The target is the co-chaperonin GroES from Bacteroides fragilis.

Target sequence: MNIKPLADRVLILPAPAEEKTIGGIIIPDTAKEKPLKGEVVAVGHGTKDEEMVLKAGDTVLYGKYAGTELEVEGTKYLIMRQSDVLAVLG

Starting nanobody, numbered sequentially along the chain: EVQLVESGGGLVQPGGSLTLSCAASGSISNAVLMAWYRQAPGKKRELVAGIYIFGDTRYADSVKGRFTISRDNAKNSVYLQMNSLRAEDTAVYYCAVRRFFRGRYHHWGQGTLVTVSS

Modelled complex:
């Protein structure tokens, strides 16, 4: 299956999250919601009002509730607008 | 485990062209990234070109406009077309596949030597 983000959307492969468990229950670190890390694996062509600055290969930070989850051949991705990405790392 | 075999390296004059091939022993359809890296003597291995699972590409600045990466999932293969070769492109070129977020589970080929010399 081949996927191309439309408009100003990007497809992100999330970094693995660290999870801690107590008694078999997953408990995320929650003192404040940390941004999550991911890798951009595909980008759309943009719109007249939103030129794409993200590109495949960028490592990004995004908010925990950003985007929509998508699974392809057993791998989970997120799709979101470029404006939902918080930062590009390094 | 996927095994990768590079081919197509050799001696070429400056300004010349080569096509490198990398054959995988199994399916690459779910590999997040297929890539070519190179290592010149005395230098660190560096990314040359990558192609992501849905076709997006990335190139080192030094090769943009001269090199083109492609992948053929039906043939379990990835290719690097190298044009306008320069002496600084001399290196051992390695094919790599990565199935996960970077920093995990790279699989590497044995490498193929490209020498650009008059």

All structures and binding effects described here are computed, and experiments would be needed to confirm them.

The first variant carries V32I in CDR1 and gives a predicted gain in binding. Binder Val32 rests against target Leu13, and isoleucine keeps that contact while also reaching target Tyr77. The extra methyl group probably fills this hydrophobic patch more completely. The variant becomes the parent, the design on which further substitutions are made.

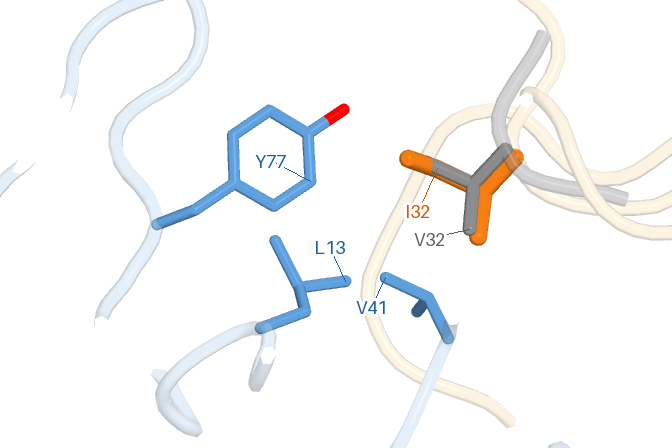
V32I, with the old side chain in gray, the new one in orange, and target Leu13, Val41 and Tyr77 in blue. Throughout, dashed lines are the polar contacts of just the one model drawn; the discussion ignores those that don't recur across predictions.

Combining F100G and Y105P in CDR3 brings a predicted gain. Binder position 100 only grazes the target before and after, and position 105 makes no stable contact. Nearby, binder Arg102 exchanges its salt bridge with target Glu39 for a backbone hydrogen bond to the same residue. Glycine and proline may reshape the loop, although their effects cannot be separated. Both are carried forward.

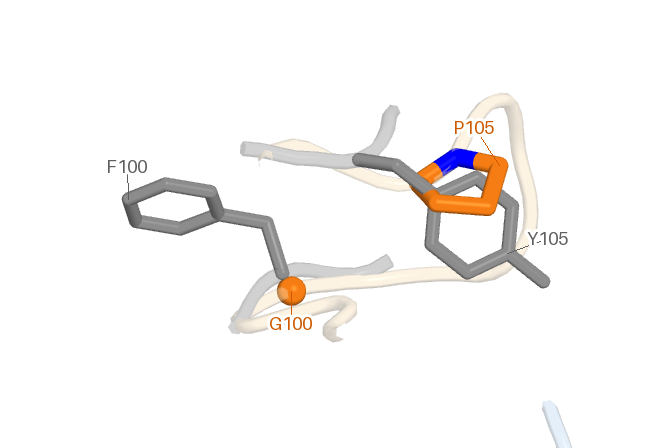
F100G and Y105P, with no target residue near enough to be drawn.

G100Y, R102G and P105S together produce a predicted loss. Binder Tyr100 only brushes target Leu13, and binder position 102 loses its hydrogen bonds to target Glu39, Gly57 and Thr59. A new contact between binder Phe54 and target Met1 does not compensate. Because the bond to Glu39 comes from the binder's backbone, its disappearance suggests a shift in the loop.

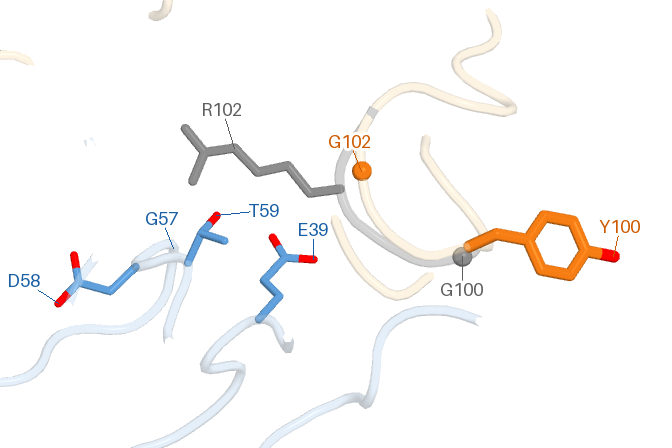
R102G and G100Y beside target Glu39, Gly57, Asp58 and Thr59.

R102S alone leaves predicted binding about the same. Serine gives up the arginine's hydrogen bonds to target Gly57 and Thr59 but preserves the backbone bond to Glu39, so the long side chain appears to add little. The parent keeps Arg102.

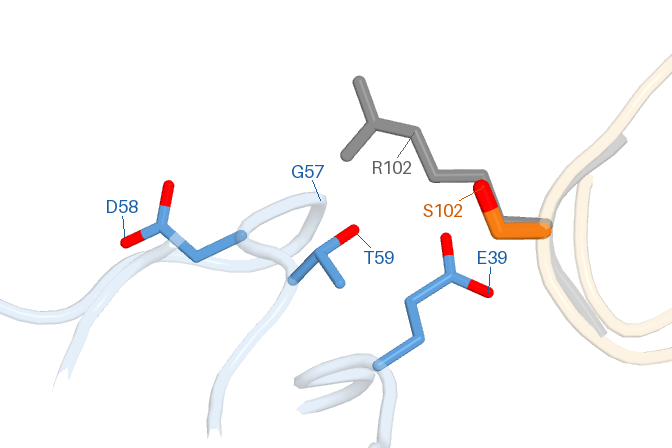
R102S with target Glu39, Gly57, Asp58 and Thr59.

In CDR2, Y52L results in a predicted loss. Binder Tyr52 hydrogen-bonds to target Glu39 and lies against Glu39, Val41, Ala56 and Gly57, whereas leucine retains only Val41 and Ala56. Neighboring contacts also rearrange, with binder Ile32 leaving target Tyr77. The site seems to suit a broad ring with a polar tip.

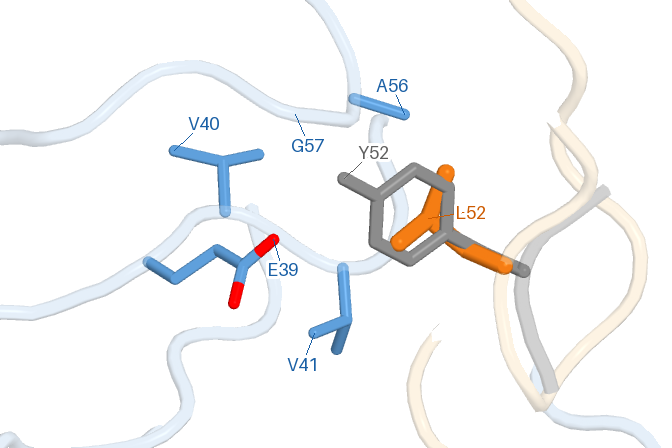
Y52L among target Glu39, Val40, Val41, Ala56 and Gly57.

The CDR1 substitution N30S makes no appreciable difference to the prediction. Neither asparagine nor serine engages the target consistently, and the substitution is not kept.

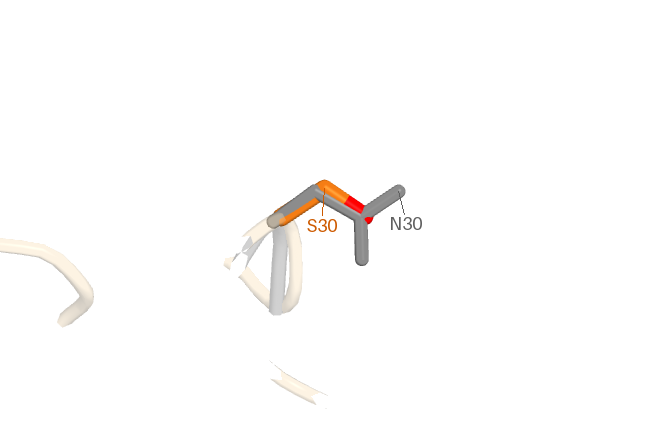
N30S, with no target residue within drawing range.

With R102G alone, predicted binding is essentially unchanged, and the parent stays. Like serine, glycine maintains the backbone hydrogen bond to target Glu39 while losing those to Gly57 and Thr59. Removing the arginine side chain is therefore not enough to explain the earlier loss alongside G100Y and P105S.

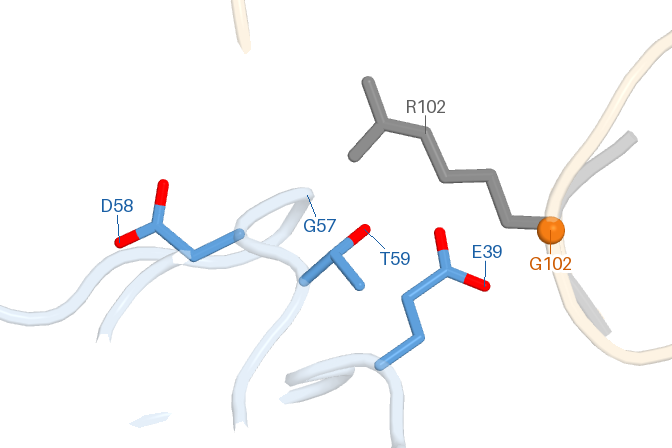
R102G near target Glu39, Gly57, Asp58 and Thr59.

A variant with Y52V, R58D and F101L shows a large predicted loss and cannot be placed reliably on the target. In the parent, Tyr52 and Phe101 both touch target Glu39, with Phe101 also covering target Pro14 to Pro16, Lys37 and Gly38. Binder Arg58 forms a salt bridge with target Asp58. Removing both rings and bringing two acids together could each contribute.

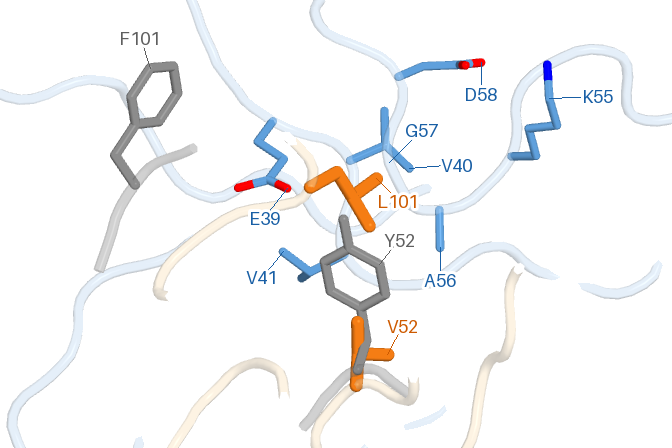
F101L and Y52V laid onto the parent's pose, with target Glu39 to Val41 and Lys55 to Asp58.

D56H in CDR2 leads to a predicted loss. Histidine preserves the aspartate's packing against target Ala42 and Ala56 and its hydrogen bond to the Val43 backbone. It adds packing against Val43 but forfeits the salt bridge with target Lys4. A small acid apparently fits here better than a larger, mostly neutral ring.

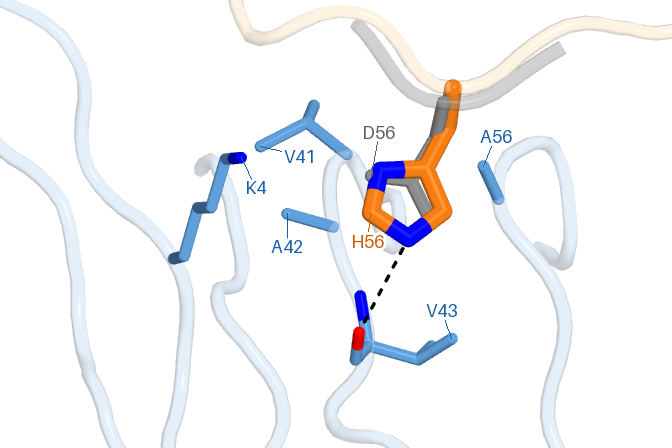
D56H with target Lys4, Val41, Ala42, Val43 and Ala56.

Introducing I32D, G100M and R102H causes a large predicted loss, with no dependable model of the complex. Aspartate would put a charge where binder Ile32 meets target Leu13 and Tyr77, and methionine would restrict a backbone that glycine leaves flexible. Both explanations are plausible, but neither is isolated.

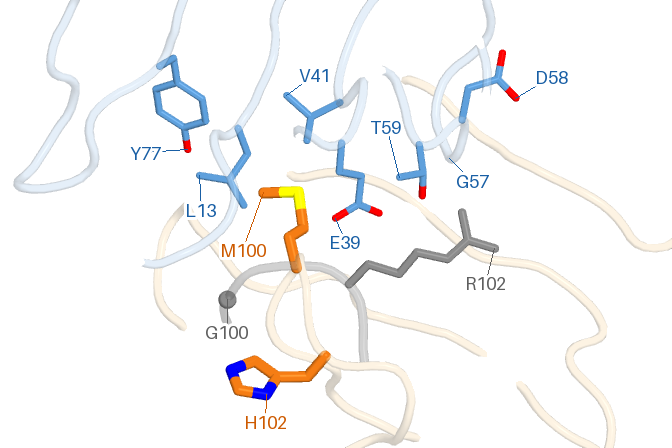
G100M and R102H superimposed on the parent's pose, with target residues including Leu13, Glu39, Thr59 and Tyr77.

For F54W, F101Y and R102S, the outcome is a large predicted loss, and the binding geometry is uncertain. The parent's Phe54 sits among target Asn2, Ile3, Leu11, Val72 and Tyr77, a mostly hydrophobic cluster where tryptophan may be too bulky. R102S is neutral alone, which points toward the aromatic substitutions or the combination.

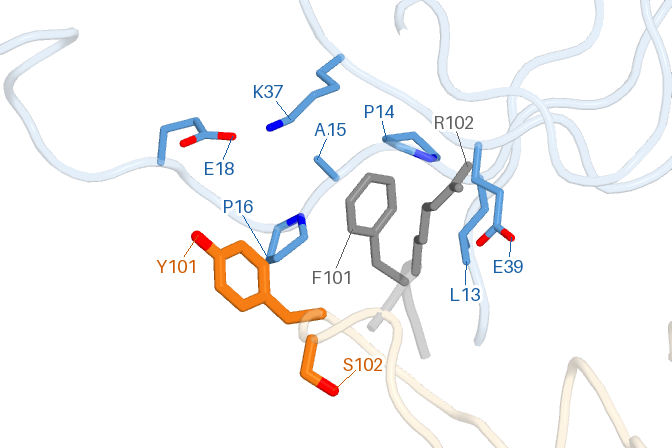
F101Y and R102S placed on the parent's pose, with target Leu13 to Pro16, Glu18, Lys37 and Glu39.

R99K in CDR3 is predicted to be about neutral and is not retained. It conserves the positive charge at a position where neither side chain has a lasting contact with the target.

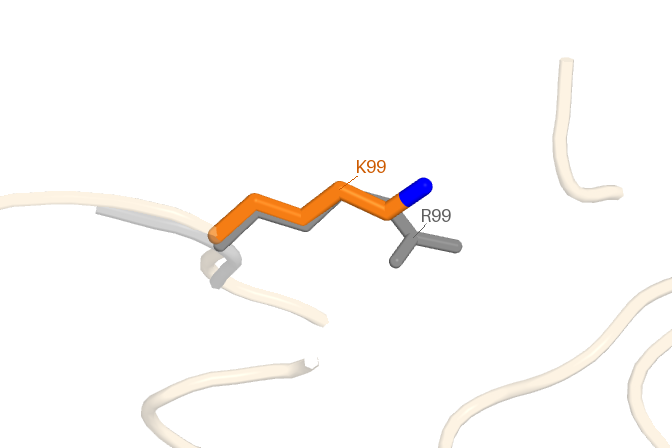
R99K, with no target residue close enough to show.

The single substitution D56F incurs a large predicted loss. Phenylalanine touches target Ala42 and Val43 but loses the Lys4 salt bridge, the Ala56 contact and the hydrogen bond to the Val43 backbone. Histidine keeps the latter two and costs less, suggesting that this stretch of target backbone needs a polar partner.

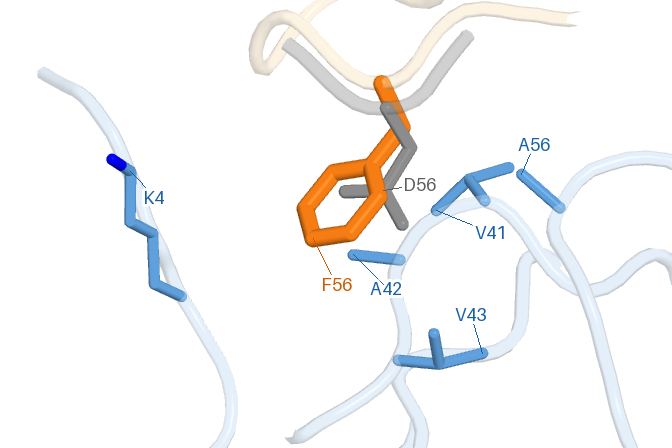
D56F beside target Lys4, Val41, Ala42, Val43 and Ala56.

Pairing D56W with R58L yields a large predicted loss and no trustworthy bound arrangement. In the parent, these CDR2 residues form salt bridges with target Lys4 and Asp58 and hydrogen bonds to the target backbone. Hydrophobic replacements probably cannot reproduce that network, in line with the result for D56F.

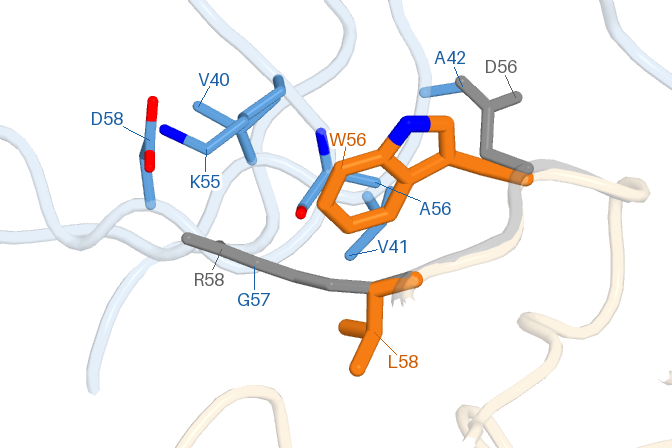
D56W and R58L overlaid on the parent's pose, with target Val40 to Ala42 and Lys55 to Asp58.

When I32T, F54W and F101N are combined, a large predicted loss follows, and the binder's placement is unresolved. Threonine and asparagine offer less nonpolar surface to target Leu13 to Pro16, while tryptophan may crowd the site by target Leu11 and Val72. Both variants containing F54W fare poorly, but neither tests it alone.

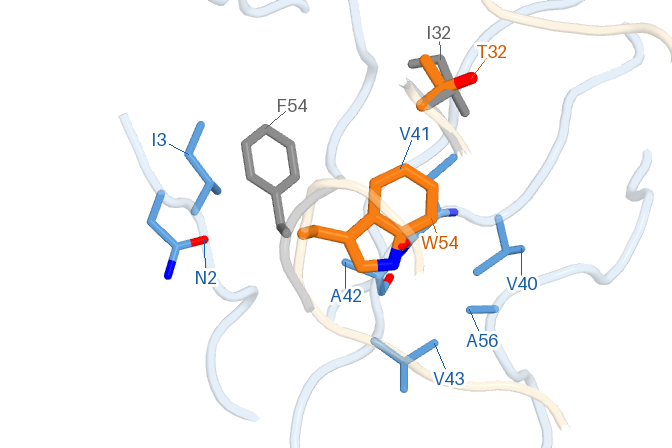
F54W and I32T laid onto the parent's pose, with target Asn2, Ile3, Val40 to Val43 and Ala56.

The combination of M34K, F101Y and R104E gives a predicted gain. Binder Tyr101 covers much the same surface as phenylalanine, adding target Leu13 and releasing Lys37. Binder positions 34 and 104 have no persistent target contact before or after, so the contacts do not establish which substitution is responsible. Tyrosine is evidently tolerated at 101, which strengthens the suspicion against F54W. All three substitutions enter the parent.

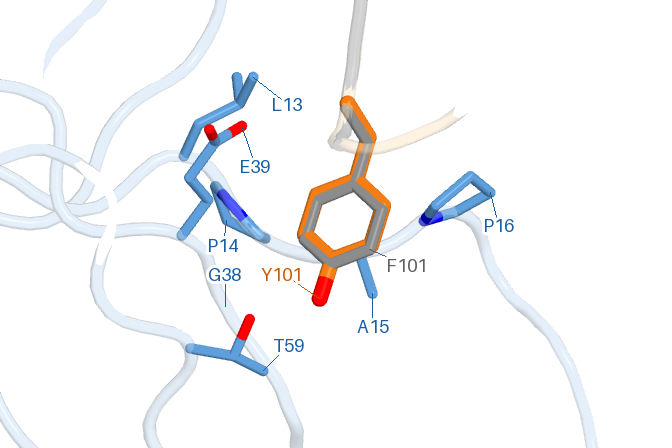
F101Y against target Leu13 to Pro16, Gly38, Glu39 and Thr59.

On this parent, Y52F, D56T and Y101W amount to a predicted loss. Binder Phe52 lacks the hydroxyl that bonds to target Glu39, and binder Thr56 makes no hydrogen bond to target Val43. Binder Trp101 trades target Leu13 for Lys37, while binder Arg102 loses its backbone bond to Glu39 and binder Arg58 leaves target Gly57. Much of the packing survives, so the missing hydrogen bonds are a likely cause.

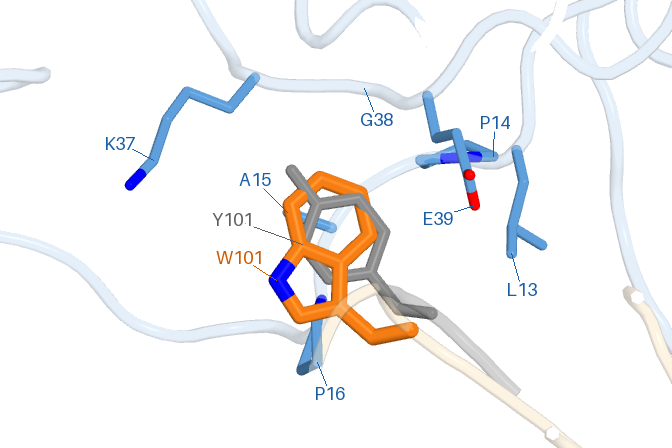
Y101W with target Leu13 to Pro16 and Lys37 to Glu39.

F54R with G100S registers a large predicted loss, leaving no reliable picture of the complex. Arginine would bring a charge into the hydrophobic cluster around target Ile3, Leu11 and Val72, which is probably costly. An effect of serine on the shape of CDR3 cannot be excluded.

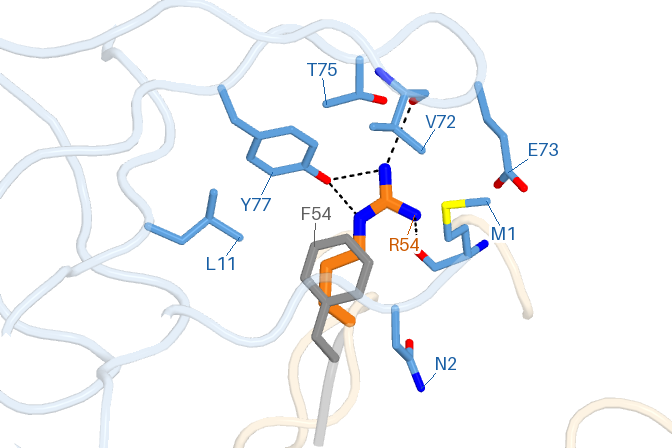
F54R superimposed on the parent's pose, with target residues including Asn2, Leu11, Val72 and Tyr77.

The best design overall carries V32I, M34K, F100G, F101Y, R104E and Y105P. It shows a large predicted gain over the starting nanobody, and its interface is modelled with confidence.

Final sequence: EVQLVESGGGLVQPGGSLTLSCAASGSISNAILKAWYRQAPGKKRELVAGIYIFGDTRYADSVKGRFTISRDNAKNSVYLQMNSLRAEDTAVYYCAVRRGYRGEPHHWGQGTLVTVSS

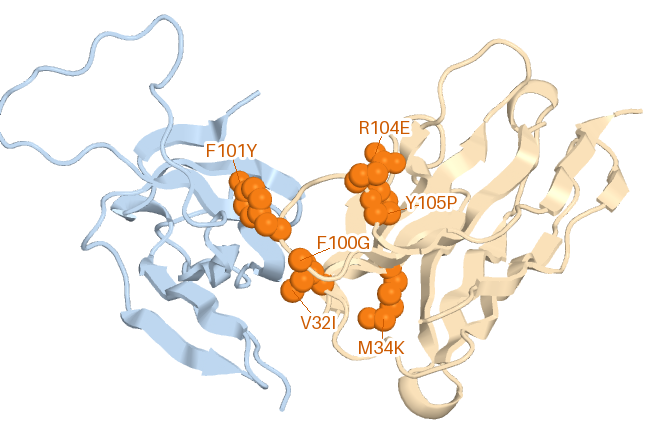
The final complex, with the target in pale blue, the binder in pale orange and the side chains that differ from the start as orange spheres.

The predictions favor a binder that covers the target's nonpolar patches with closely fitting side chains. These are isoleucine at binder position 32 against target Leu13 and Tyr77, phenylalanine at 54 among target Ile3, Leu11, Val72 and Tyr77, and tyrosine or phenylalanine at 101 across target Pro14 to Pro16. The preference at 32 rests on a single substitution, whereas those at 54 and 101 are inferred from combined ones.

The favored polar contacts center on target Glu39, which receives a hydrogen bond from binder Tyr52, a salt bridge from binder Arg98 and a backbone hydrogen bond from binder position 102. Arginine, serine and glycine all serve at 102 in a loop containing Gly100 and Pro105. Binder position 56 does best with aspartate, probably for its small size and its bond to the target Val43 backbone, since its salt bridge with Lys4 is absent from the final model. Binder Arg58 lies against target Gly57, although its individual contribution is untested.

Conservative substitutions at binder positions 30 and 99 offer no predicted benefit. The predictions argue against replacing Tyr52 or placing a bulky ring at 56 and, less directly, against polar or charged residues at 32, tryptophan or arginine at 54, nonaromatic residues at 101, and giving up the glycine at 100.